# Mutations in a minibinder against a histidine-containing phosphotransfer protein

The target was a histidine-containing phosphotransfer protein from Triticinae, the wheat subtribe. Its site was a largely helical surface mixing hydrophobic and charged side chains, and the binder was a 69-residue design with two helices.

Target sequence: MAAAAIRGQINVLIATMFNTGLVDDAFLQLQRMREQGRETPAHVVEVMNRFLIDAERIINDISGLMINEPEVDFDKVDGLVQQLKVTCSSVGAKRLNLCCVQHFSPEAKNKEGYLEALGRVRFQFYDLRSMFKIIMEVVPYVHMLYFYYQLLTSIIIH

Starting binder: MDEVQEEIDRLDRDYAKRGLKNVLEFAKLLEESPSPDEAEKAIYGFLKIQDEDYKRFLEDFREIIRKEK

All structures and binding effects described here were computed, not measured. Each candidate was compared with the parent sequence, the best design up to that point. Mutations were always in the binder.

## Trp8, Gln53 and Lys62

Tryptophan in place of Ile8, glutamine in place of Asp53 and lysine in place of Arg62 were predicted to impair binding. The original residues had met the target's Ile67, Phe123 and Glu116, respectively. The candidate had no reliable pose, leaving the cause unresolved.

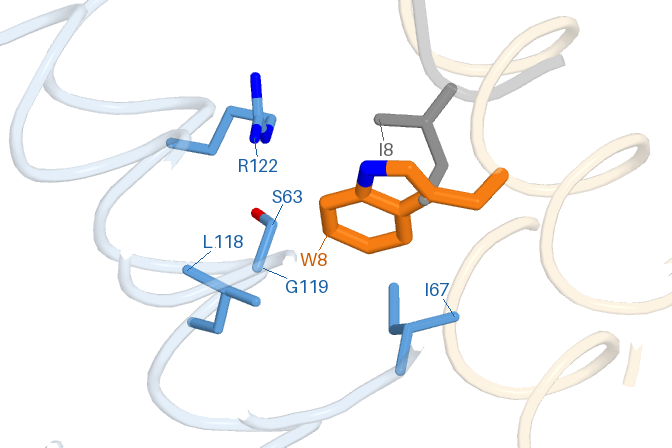
Tryptophan (orange) in place of Ile8 (gray), with target residues including Ile67 and Arg122 in blue. In every panel, a dashed line is a polar contact in that particular model; the description keeps to bonds found in a majority of the models.

## Ala19 and Lys31

The calculation disfavored alanine in place of Gly19 with lysine in place of Glu31. These first-helix positions had only grazed the target's Ser130 and Gln9, which did little to explain why the placement became uncertain.

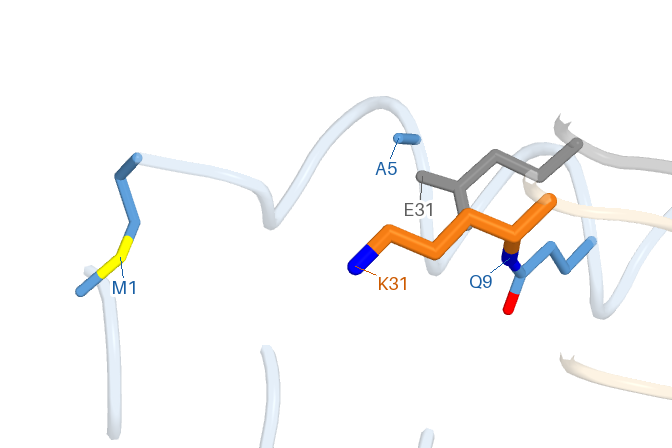
Lysine in place of Glu31, with target Met1, Ala5 and Gln9.

## Gln8 and Gln54

With glutamine in place of both Ile8 and Tyr54, the candidate was predicted to bind more weakly. Ile8 had packed against the target's Ile67, while Tyr54 had lain against Arg120 and Phe123 and hydrogen-bonded to the arginine. No dependable pose emerged to separate the two effects.

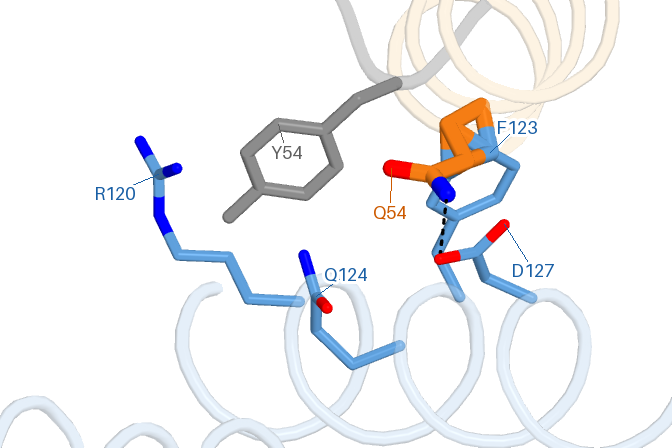
Glutamine in place of Tyr54, with target Arg120, Phe123 and Gln124.

## Arg20, Ile24 and Glu54

Arginine in place of Leu20, isoleucine in place of Leu24 and glutamate in place of Tyr54 were predicted to improve binding greatly. Neither first-helix leucine had made steady contact. Arg20 now packed against the target's Ile134 and formed a salt bridge with Glu137, a pairing suited to its long stem and charged tip. Ile24 only brushed that isoleucine.

On the second helix, Glu54 gave up the tyrosine's contacts with target Arg120, stayed against Phe123 and hydrogen-bonded to Gln124. The mutations shared the credit, and this became the parent sequence.

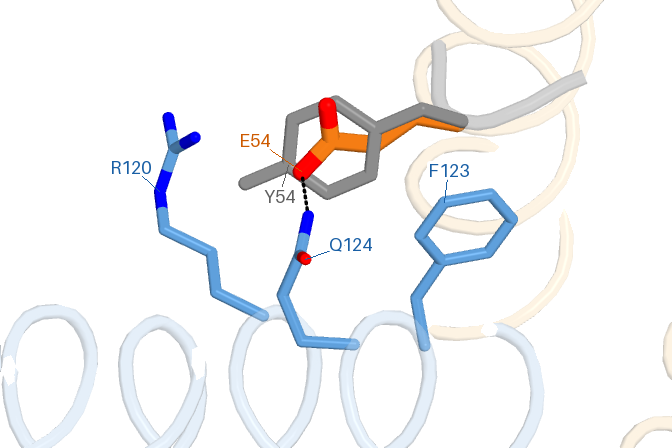
Glutamate in place of Tyr54, with target Arg120, Phe123 and Gln124.

## Leu23 and Pro62

For leucine in place of Val23 and proline in place of Arg62, the predicted effect was strongly negative. Val23 had nestled among the target's Leu13, Met131 and Ile134, where leucine might have been too large. Proline could neither pair with target Glu116 nor sit easily within a helix. Neither explanation could be checked without a trustworthy pose.

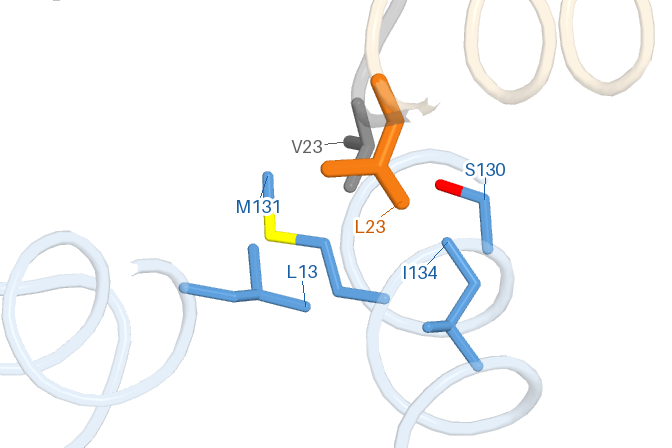
Leucine in place of Val23, overlaid on the parent's pose with target Leu13, Met131 and Ile134.

## Glu12, Leu16, Asn61 and Phe62

This candidate had glutamate in place of Asp12, leucine in place of Ala16, asparagine in place of Phe61 and phenylalanine in place of Arg62. It was predicted to bind much more weakly and could not be placed reliably. The mutations lengthened the acid paired with target Arg122, added bulk near Ser130, removed a ring lying on Leu118 and Gly119, and eliminated the charge facing Glu116.

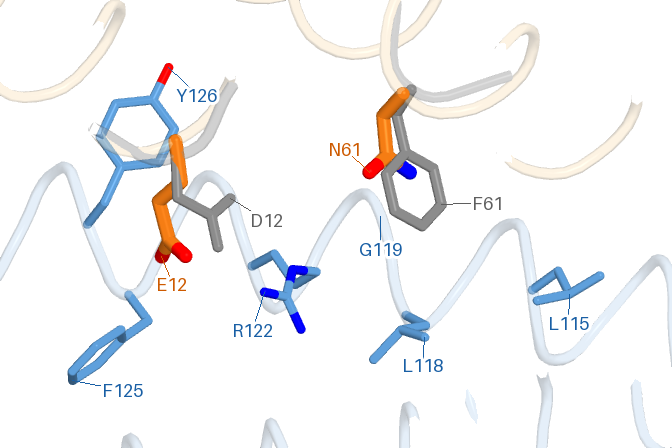
Glutamate in place of Asp12 and asparagine in place of Phe61, overlaid on the parent's pose with target Leu118, Gly119 and Arg122.

## Leu54 and Leu61

Leucine in place of both Glu54 and Phe61 was strongly disfavored by the calculation, and the pose was indeterminate. Leucine could not reproduce Glu54's hydrogen bond to target Gln124, and may have covered target Gly119 less well than a flat ring.

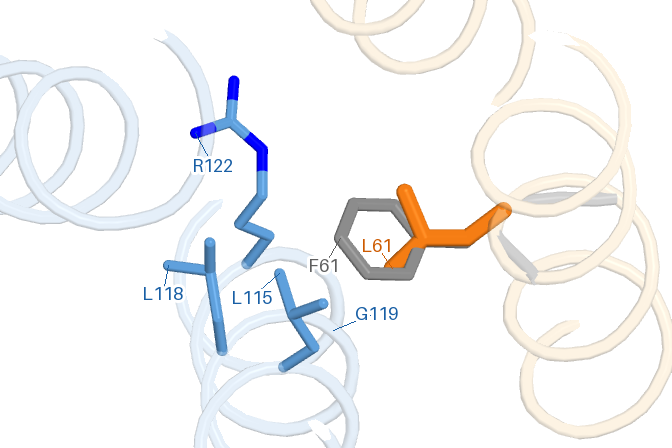
Leucine in place of Phe61, overlaid on the parent's pose with target Leu118, Gly119 and Arg122.

## Gln8 and Leu31

Glutamine in place of Ile8 and leucine in place of Glu31 were predicted to impair binding severely. Ile8 had by now been packing against target Arg122, whereas Gln8 only skimmed Ile67. Leu31 reached target Val138, but the binder shifted. Its new contacts apparently did not offset losses that included Arg20's salt bridge to target Glu137.

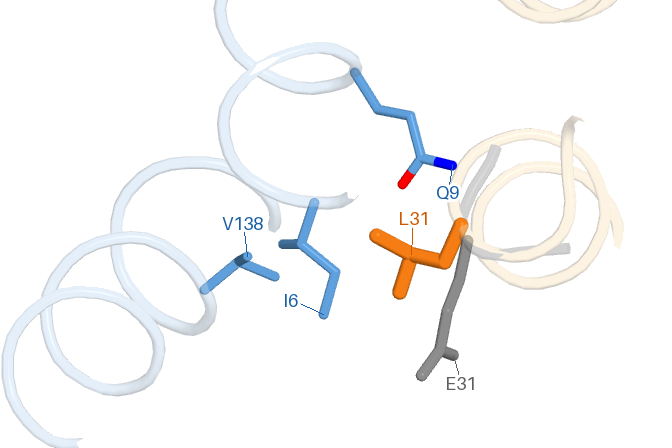
Leucine in place of Glu31, with the parent overlaid on the new pose near target Ile6, Gln9 and Val138.

## Leu57

With only leucine in place of Phe57, the candidate was predicted to bind far more weakly. The second-helix ring had spanned the target's Gly119, Arg122 and Phe123, and without it no clear pose was found. Glycine leaves a shallow hollow on a helix, which probably suited a broad aromatic face better than leucine.

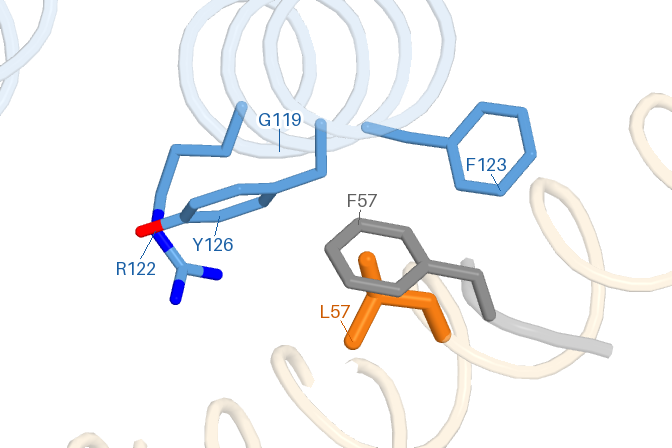
Leucine in place of Phe57, with target Gly119, Arg122 and Phe123.

## Asn2, Glu12, Glu50 and Phe62

The predicted effect was strongly negative for asparagine in place of Asp2, glutamate in place of both Asp12 and Gln50, and phenylalanine in place of Arg62. Asp2 had made little contact, but the others had engaged target Arg122, Asp127 and Glu116. Glu50 may have repelled that aspartate, although the pose was too uncertain to tell.

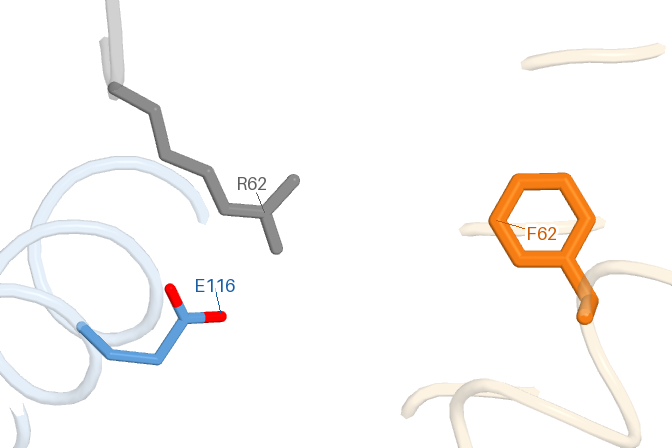
Phenylalanine in place of Arg62, overlaid on the parent's pose with target Glu116.

## Thr50

Threonine in place of Gln50 was predicted to improve binding. This second-helix position traded a hydrogen bond to target Asp127 for packing against Phe123. Threonine's methyl group may have gained more beside the ring than glutamine did from a bond that competed with water. The mutation was carried forward.

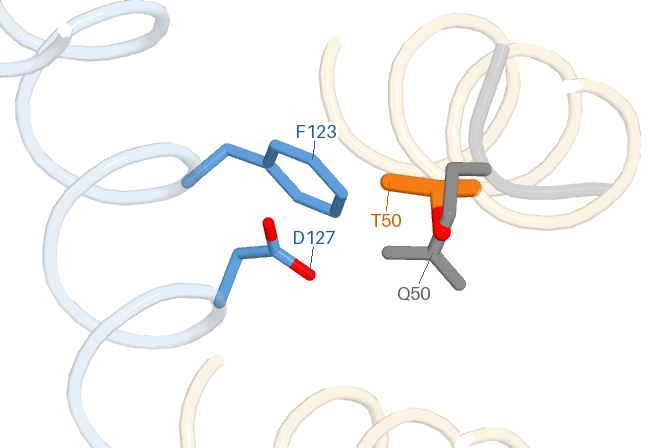
Threonine in place of Gln50, with target Phe123 and Asp127.

## Ser2 and Glu5

The calculation favored serine in place of Asp2 with glutamate in place of Gln5. The old residues had made at most glancing contact. Both new ones hydrogen-bonded to target Asn68, whose amide can donate and accept, plausibly securing the binder's N-terminal end. Both joined the parent sequence.

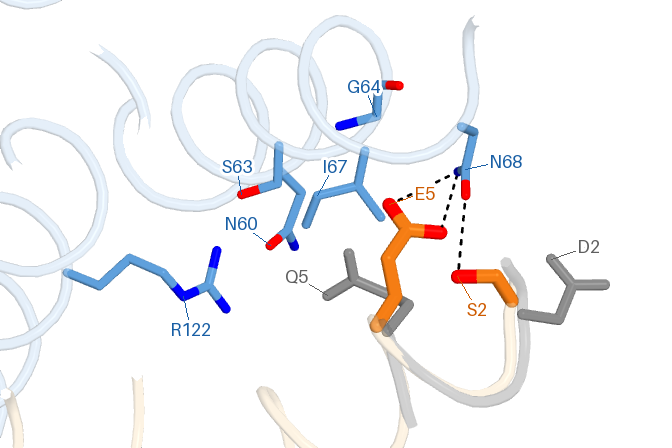
Serine in place of Asp2 and glutamate in place of Gln5, with target Ile67 and Asn68.

## Gly36 and Thr38

Glycine in place of Pro36 and threonine in place of Glu38 left predicted binding essentially unchanged. Neither position, early in the second helix, touched the target steadily before or after, though binder Glu31 lost its packing on target Gln9. The parent sequence stood.

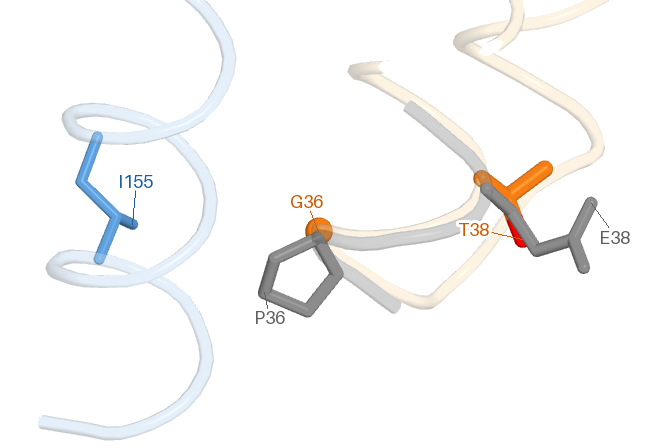
Glycine in place of Pro36 and threonine in place of Glu38, with target Ile155.

## Glu28, Gln54, Gln62 and Val65

Glutamate in place of Lys28, glutamine in place of both Glu54 and Arg62, and valine in place of Ile65 were predicted to impair binding. Position 28 stayed peripheral, and Gln54 preserved the glutamate's contacts. The likelier costs were that Gln62 lost the salt bridge to target Glu116 and that the shorter Val65 reached target Leu115 but no longer Ile67.

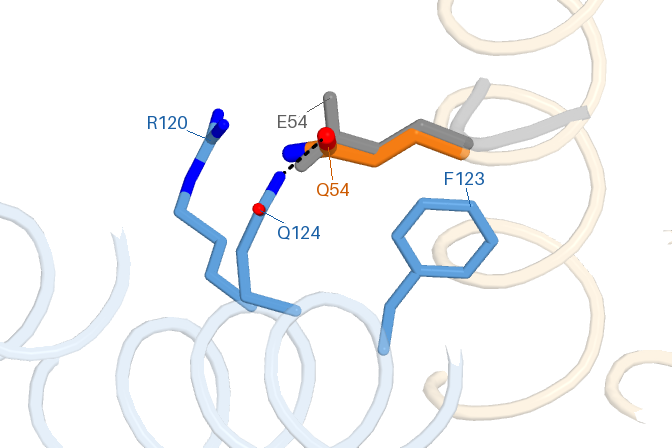
Glutamine in place of Glu54, with target Arg120, Phe123 and Gln124.

## Asn9, Asn12 and Ala58

With asparagine in place of both Asp9 and Asp12 and alanine in place of Leu58, the candidate was predicted to bind much more weakly. Both aspartates had formed salt bridges with target Arg122, which neutral amides cannot do. Alanine also removed bulk that had rested on target Gly119 and Arg120. No convincing pose remained.

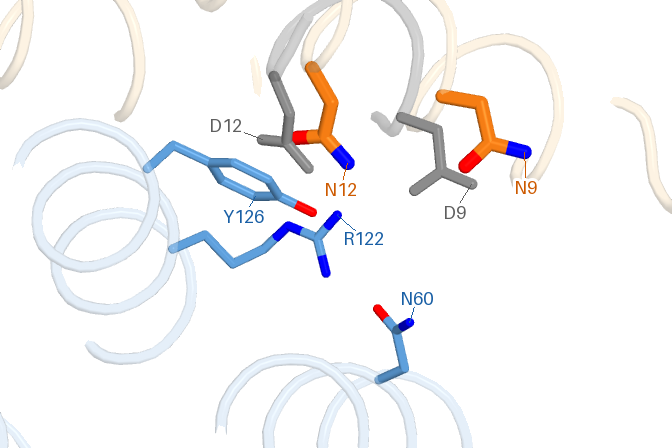
Asparagine in place of Asp9 and Asp12, with target Asn60, Arg122 and Tyr126.

## Lys30

Lysine in place of Leu30 was strongly disfavored by the calculation. The first-helix leucine had packed against target Gln9 and Val12, whereas lysine met Ile6 in a shifted pose. Despite some new contacts, Arg20 lost its hold on target Ile134 and Glu137. A charge probably fitted poorly beside the target's valine.

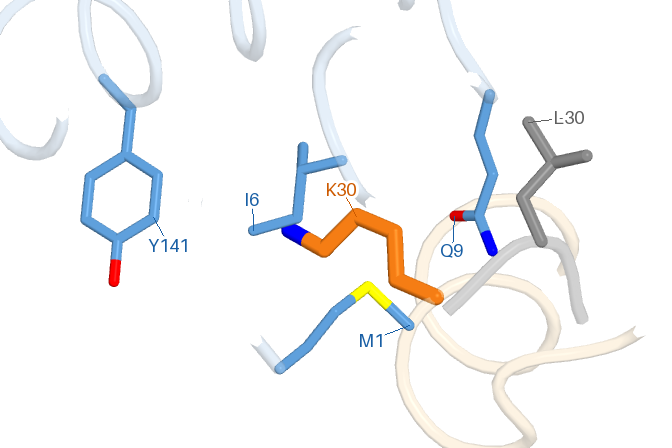
Lysine in place of Leu30, with the parent overlaid on the new pose near target Ile6 and Gln9.

## Thr4 and Tyr57

With threonine in place of Val4 and tyrosine in place of Phe57, the candidate was predicted to bind more tightly. Thr4 still packed against target Ile67, and Tyr57 kept a ring on Gly119 and Phe123, though no longer on Arg122. The contacts did not explain the gain. Both mutations were retained.

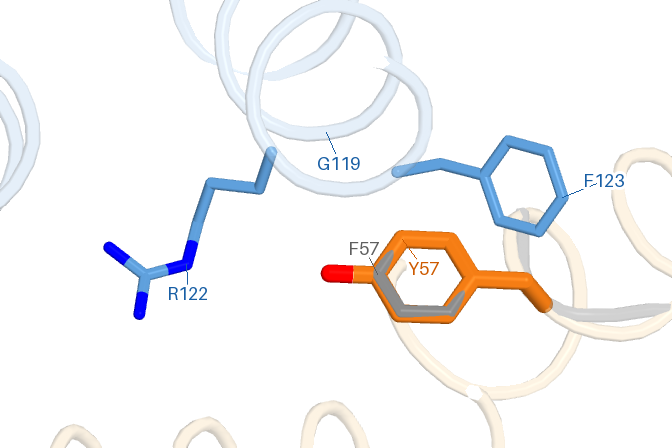
Tyrosine in place of Phe57, with target Gly119, Arg122 and Phe123.

## Leu12

Leucine in place of Asp12 had a strongly negative predicted effect. The aspartate had paired with target Arg122 and packed against Tyr126, and its replacement left the pose undefined. Since leucine is similar in shape, the missing carboxylate was the likely cause.

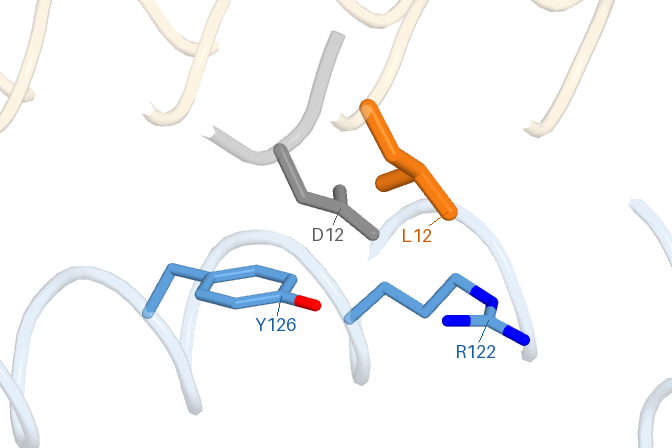
Leucine in place of Asp12, with target Arg122 and Tyr126.

## Lys14, Thr23, Met58 and Leu69

Lysine in place of Asp14, threonine in place of Val23, methionine in place of Leu58 and leucine in place of Lys69 were predicted to improve binding. Position 14 stayed off the interface, and Thr23, shaped like valine, remained against target Leu13 and Ile134. The longer Met58 added target Glu116 to its contacts with Gly119 and Arg120. Leu69 gave the previously unengaged C-terminus packing against target Lys111, Glu112 and Leu115.

Binder Glu54 also gained a salt bridge to target Arg120. No mutation could be credited individually, and all were kept.

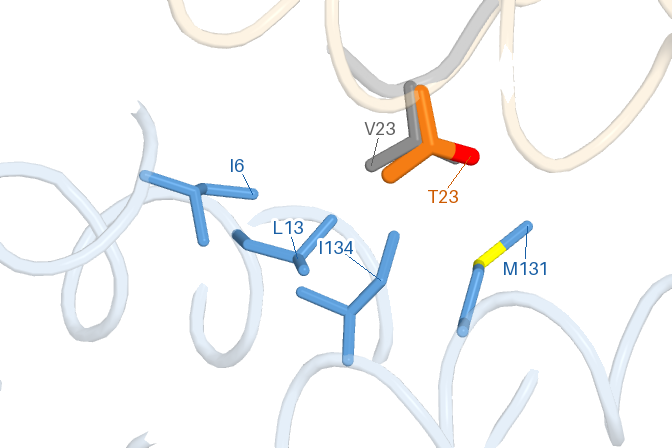
Threonine in place of Val23, with target Leu13, Met131 and Ile134.

## What the predictions favored

That last candidate was the best overall, predicted to bind far more tightly than the starting design, with a confidently modelled interface.

Final binder: MSETEEEIDRLDRKYAKRGRKNTIEFAKLLEESPSPDEAEKAIYGFLKITDEDEKRYMEDFREIIRKEL

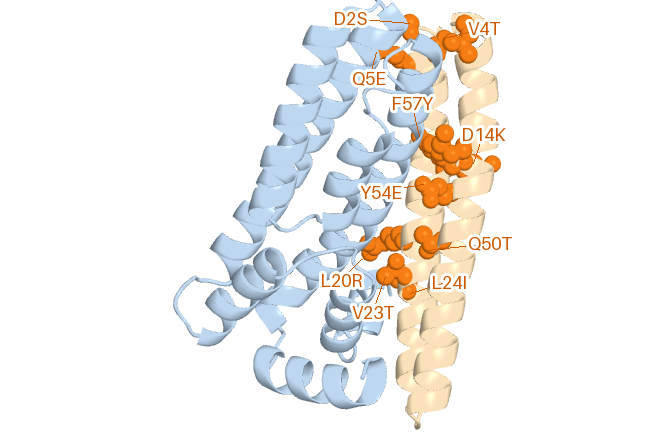
The final complex, with the target pale blue, the binder pale orange and side chains that differ from the start as orange spheres.

The clearest preferences came from single mutations. The predictions favored an aromatic ring at binder position 57 over target Gly119 and Phe123, aspartate at 12 facing Arg122, leucine at 30 against Val12, and threonine at 50 beside Phe123.

Grouped mutations gave softer support for Arg20 pairing with target Glu137, Glu54 near Arg120 and Gln124, and Arg62 facing Glu116. They also favored a compact branched residue at binder position 23, hydrophobic packing from 8, 58, 61, 65 and 69, and hydrogen-bonding groups at 2 and 5 for target Asn68.

The changes to avoid, on these predictions, were removing the acids beside target Arg122, replacing the binder's rings at 57 or 61 with nonaromatic side chains, and putting lysine in place of Leu30.